# Substitutions in a nanobody against a DUF1905 protein

The starting design was a 115-residue nanobody that met its target, a DUF1905 domain-containing protein from the Terrabacteria group, with all three complementarity-determining regions (CDRs).

Target sequence: MAAGDVVRPGLGGEPVGLEFSGEVFEWRGPAPFYFVTVPQEESRLIKSVSSLLTYGWGVIPVRVRIGKTEWKTSLFPKDGLYLLPLKDKVREAESLGEGDTVMVRLEFP

Starting nanobody: QLQLVESGGGLVQAGGSMRLSCAASRNVYFIMMGWHRQAPGKQRELVAKIFLGTPPQADSVKGRFTISRDNTKNTVYLQMNSLKVEDTAVYYCAALSLDYDKEYWGQGTQVTVSS

All structures and binding outcomes here came from computational prediction, not measurement. Residues are numbered sequentially along each chain, not by an antibody scheme.

The binder's Met32, His36, Lys49, Ala94, Leu96 and Glu103 gathered around Trp57 on a target loop. Its Phe30, Phe51, Leu52 and Leu98 covered an aromatic patch on the target's strands, formed by Trp27, Phe33, Phe35 and Phe76. Each trial altered the template, meaning the best binder so far.

## Trial 1: F30I, F51V and A95L

This variant was predicted to bind about as well as the template, which was retained. Binder residue 30 lost target Ala31 and Phe33, residue 51 lost target Phe35 and Phe76, and residue 95 still only grazed target Trp57. New packing by the binder's Leu52 and Leu96 may have compensated.

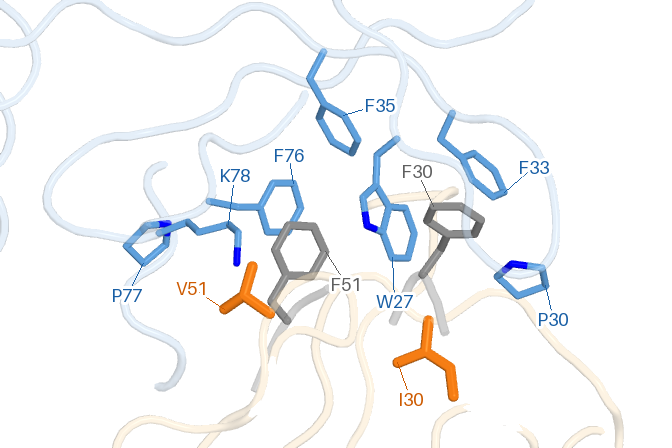
F51V and F30I near target Phe33, Phe35 and Phe76, with old side chains gray, new ones orange and target residues blue. The close-ups each come from a single predicted structure, whose polar contacts are dashed; only those that persist from model to model count as bonds in the text.

## Trial 2: M32V

The binder with M32V was expected to bind less avidly than the template. Met32 in CDR1 had lain against target Trp57, Val59 and Phe76. The shorter valine may have filled that space poorly, but the variant could not be placed reliably.

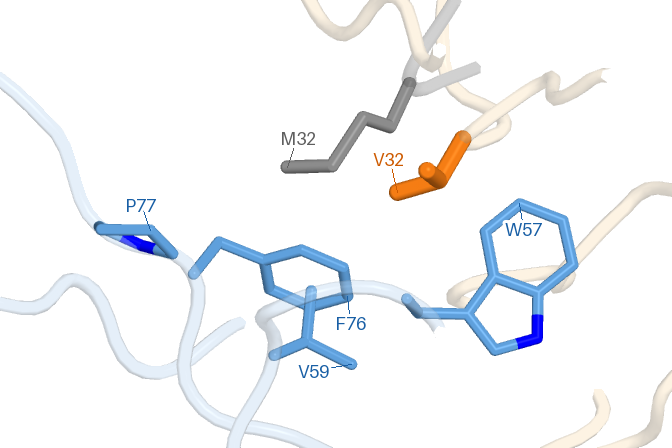
M32V beside target Trp57, Val59 and Phe76.

## Trial 3: M32D

For M32D, the computed verdict was a loss. Again no dependable binding arrangement emerged. Aspartate probably suited these nonpolar neighbours badly, since burying a charge is costly.

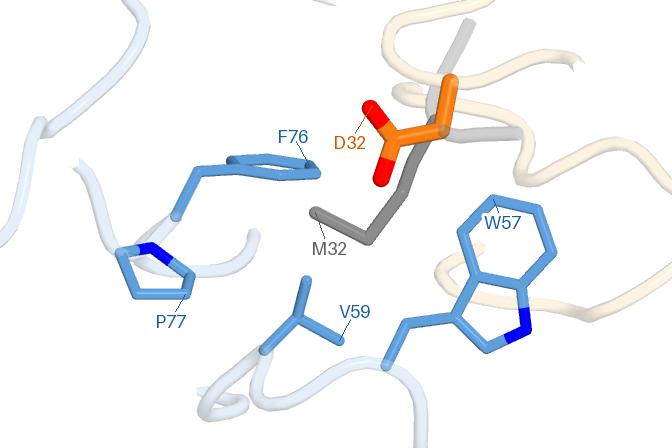
M32D beside target Trp57, Val59 and Phe76.

## Trial 4: Y29F

Y29F left the predicted stability of the complex about unchanged and was not adopted. The CDR1 ring still rested on target Trp27, Gly29 and Pro30, so the lost hydrogen bond to Trp27 appeared dispensable.

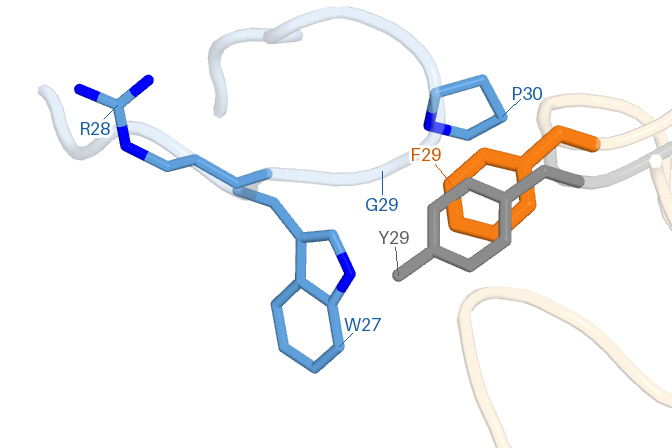
Y29F against target Trp27, Gly29 and Pro30.

## Trial 5: Y29D, F51R and Y100W

The prediction judged this combination detrimental. The original rings had touched target residues including Trp27, Phe76 and Tyr55, respectively. Putting charges against aromatic surfaces was a plausible cause, but the variant's placement was uncertain and no substitution could be blamed individually.

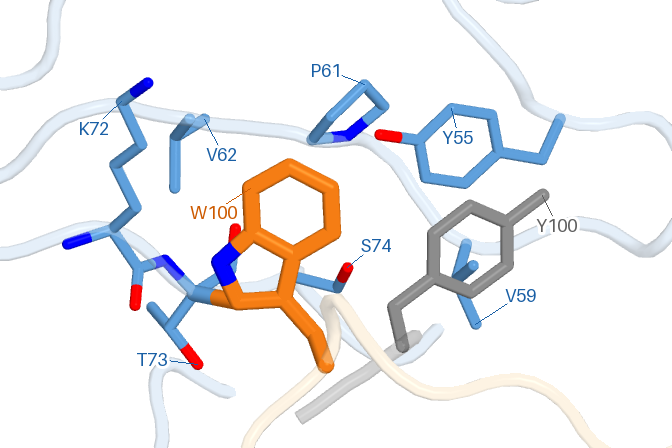
Y100W near target Tyr55, Val59 and Ser74.

## Trial 6: Y100M

With Y100M, the binder was expected to bind about as strongly, and the template stood. Tyr100 in CDR3 had contacted target Tyr55, Val59 and Ser74, whereas methionine found no lasting partner. That packing apparently contributed little.

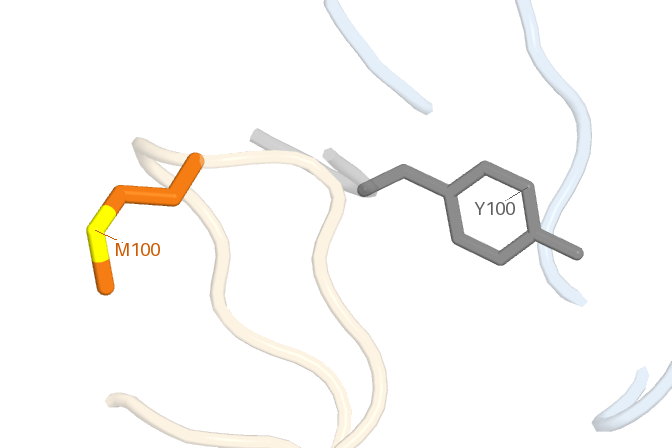
Y100M, with the old binder overlaid on the new pose and no target residue near enough to draw.

## Trial 7: L98V

The L98V variant was predicted to bind about as tightly as the template and was set aside. Valine kept this CDR3 position's contacts with target Phe33, Phe76 and Pro85, suggesting that a smaller hydrophobic side chain sufficed.

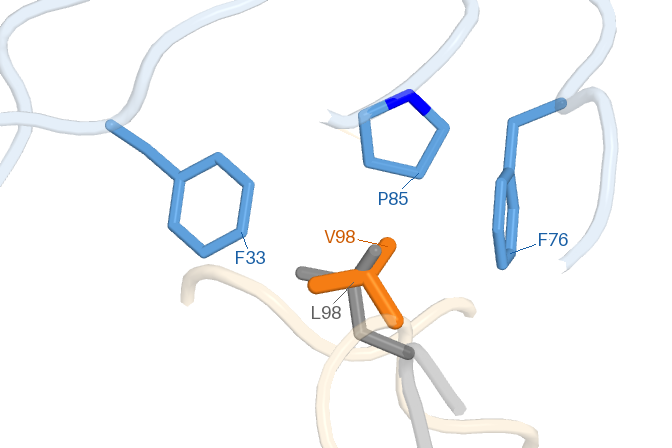
L98V against target Phe33, Phe76 and Pro85.

## Trial 8: F30S

The binder with F30S was expected to bind more avidly and became the template. Phe30 in CDR1 had leaned on target Ala31 and Phe33, while serine touched only Phe33. The ring may have fitted awkwardly, though the contacts alone did not explain the gain.

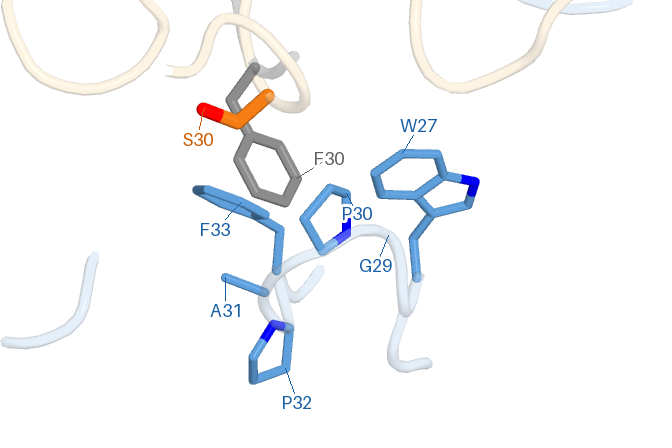
F30S near target Ala31, Pro32 and Phe33.

## Trial 9: A94M

For A94M, the predicted verdict was a loss. Ala94, at the base of CDR3, had sat against target Trp57, and the variant gave no trustworthy pose. Methionine probably crowded the space that the tryptophan needed.

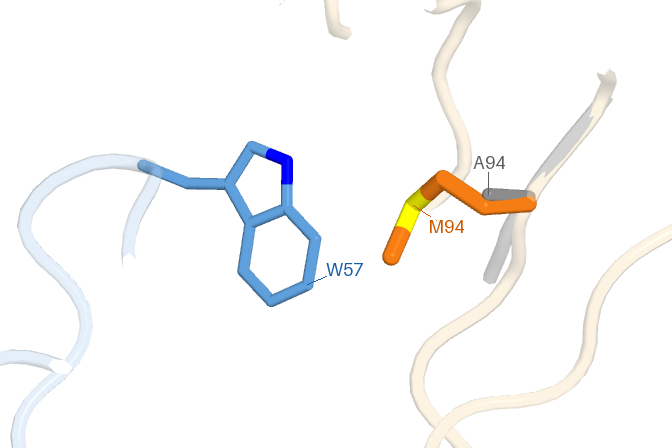
A94M beside target Trp57, with the old binder overlaid on the new pose.

## Trial 10: S30T

S30T left the modelled complex about as stable as before, so serine stayed. Both small polar residues touched target Phe33, and the extra methyl group seemed to add little.

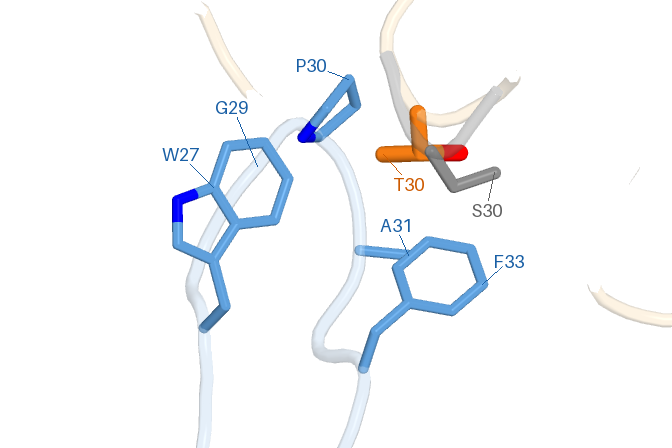
S30T near target Ala31 and Phe33.

## Trial 11: T54I

The prediction judged T54I highly beneficial, and it joined F30S in the template. Thr54 in CDR2 had lacked a consistent partner, but isoleucine packed against target Trp27, plausibly burying more of the ring. Shifts elsewhere may also have mattered: binder Tyr29 gained a hydrogen bond to the backbone of target Ala31, and binder Lys49 settled against target Trp57 and Val59, while some other packing was lost.

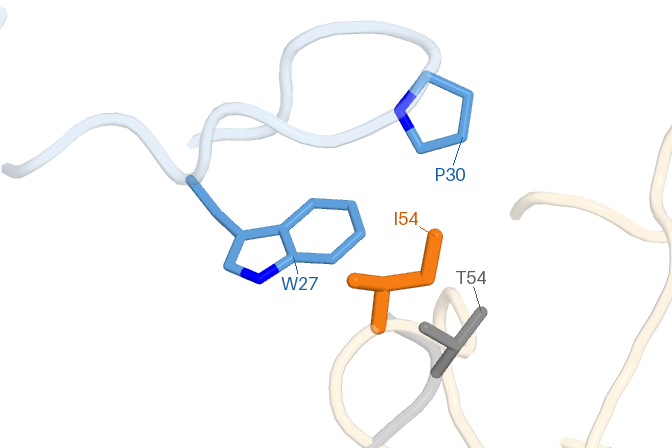
T54I near target Trp27 and Pro30, with the old binder overlaid on the new pose.

## Trial 12: F51L

With F51L, the binder was expected to bind less strongly than the template. Phe51 in CDR2 had spanned target Phe33, Phe35 and Phe76. Leucine fell short of Phe33, and the binder's neighbouring Leu52 left target Trp27, either of which may have been costly in this template.

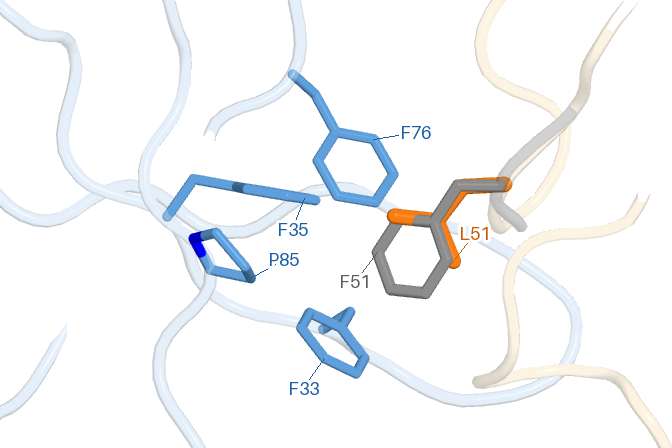
F51L among target Phe33, Phe35 and Phe76.

## Trial 13: M32V

This time the M32V variant was predicted to bind about as well as the template, which stayed in place. Valine kept target Trp57 and Phe76 but lost Val59. Since the same substitution had hurt the starting design, F30S and T54I had apparently made methionine less necessary.

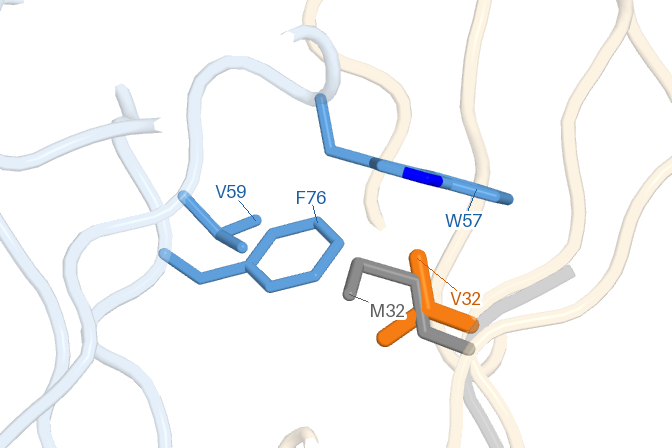
M32V near target Trp57, Val59 and Phe76.

## Trial 14: S30R, F51L and D99F

This binder was expected to bind less avidly than the template. Its Arg30 formed a salt bridge with target Asp88, and residue 99 in CDR3 exchanged target Lys72 for a broad surface including Phe33, Trp71 and Pro85. However, binder Leu51 again missed Phe33, and binder Leu98 lost its hydrogen bonds with target Ser74. Attractive new contacts did not guarantee a net gain.

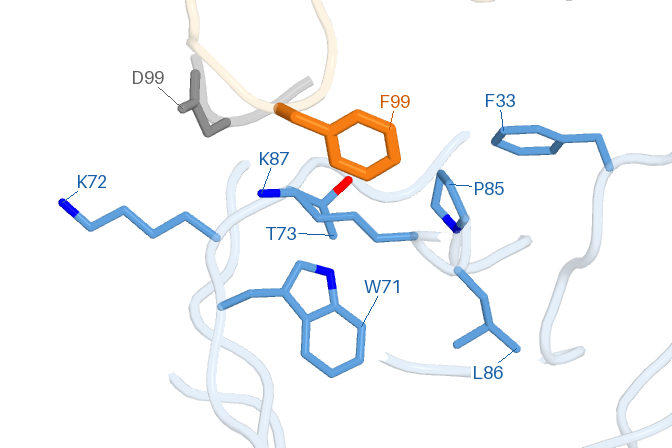
D99F among target Phe33, Trp71, Pro85 and Lys87.

## Trial 15: G34W, Y100D and E103F

Here the computed verdict was a large loss, and no reliable pose remained. Binder Gly34 had grazed target Trp57, Glu103 had hydrogen-bonded to it, and Tyr100 had touched target Tyr55, Pro61, Lys72 and Thr73. Bulky rings may have blocked the Trp57 pocket, although the substitutions were not tested separately.

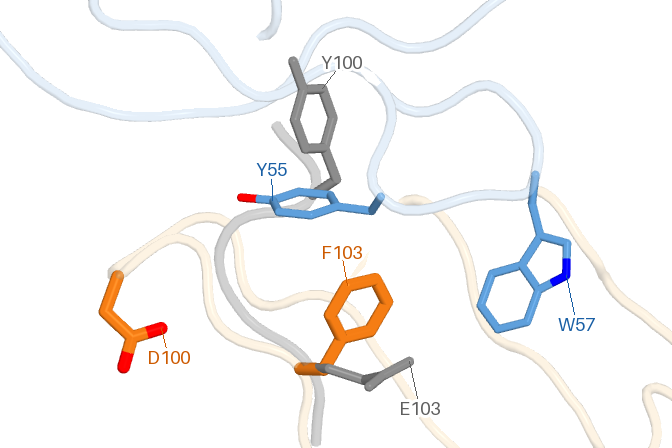
Y100D and E103F near target Tyr55 and Trp57, with the old binder overlaid on the new pose.

## Trial 16: S30R, P55I and D99F

Together these were predicted to stabilize the complex, and all entered the template. Where binder Ser30 had only brushed target Phe33, arginine reached target Asp88 and the backbone of Pro32. Binder Phe99 covered the same surface as in trial 14. Residue 55 in CDR2 still hardly met target Lys78, but the adjacent Pro56 gained target Phe76 and Pro77.

The hydrogen bonds to target Ser74 were lost here too, so their loss alone could not explain trial 14. The difference lay in keeping Phe51, adding Ile55, or both.

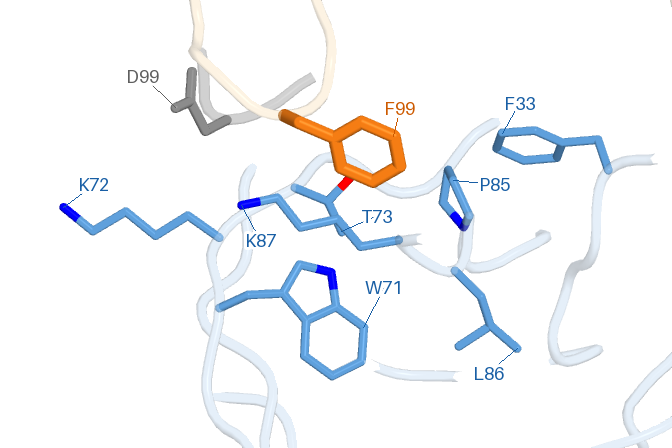
D99F near target Phe33, Thr73, Pro85 and Leu86.

## Trial 17: M32V, F51L and G53D

The prediction judged this combination beneficial, and it was carried forward. Binder residue 32 gave up target Val59, residue 51 gave up target Phe33 and Pro85, and residue 53 remained at the fringe of target Trp27. Meanwhile binder Arg30 picked up Ala31 and Phe33, and Leu98 picked up Pro85, perhaps covering the vacated surface.

In an earlier template, M32V alone had been neutral and F51L harmful. The contacts did not reveal whether G53D or the changed surroundings made the difference.

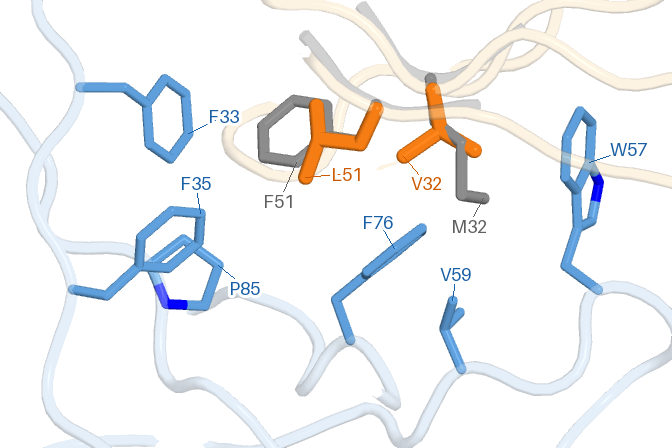
F51L and M32V near target Phe35, Trp57 and Phe76.

## The resulting design

Trial 17 gave the best design overall, predicted to bind far better than the start. It carried F30R, M32V, F51L, G53D, T54I, P55I and D99F, and its interface was modelled with confidence.

Final nanobody: QLQLVESGGGLVQAGGSMRLSCAASRNVYRIVMGWHRQAPGKQRELVAKILLDIIPQADSVKGRFTISRDNTKNTVYLQMNSLKVEDTAVYYCAALSLFYDKEYWGQGTQVTVSS

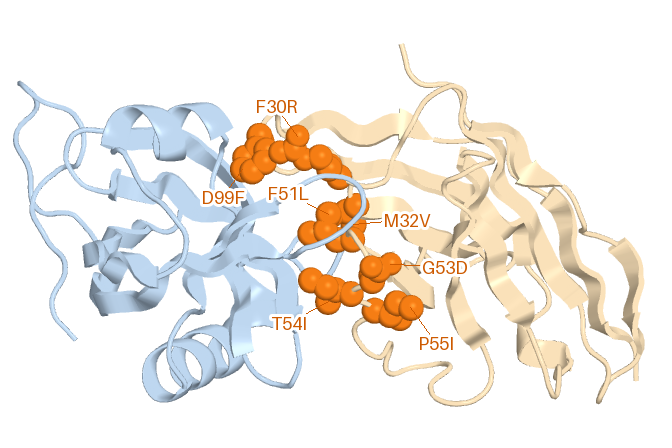
The whole final complex, with the target pale blue, the binder pale orange and side chains that differ from the start as orange spheres.

## What this target wanted from a binder

The predictions favored hydrophobic cover for the target's aromatic strands. Binder Leu51, Leu52 and Ile54 supplied it over Trp27, Phe33, Phe35 and Phe76, with T54I the largest gain from a single substitution. Binder Phe99 near target Pro85 and Arg30 facing target Asp88 were favored only within a combination. Position 30 did not need a ring, and position 29 accepted one without the hydroxyl.

The predictions also favored preserving the pocket for target Trp57, with small binder residues at 34 and 94, hydrogen bonds from Lys49 and Glu103, and a nonpolar residue at 32. They argued against bulk in that pocket, against aspartate at 32 and, less certainly, against charges at 29 and 51. Smaller hydrophobic side chains at 32 and 51 were acceptable only alongside other changes to the interface.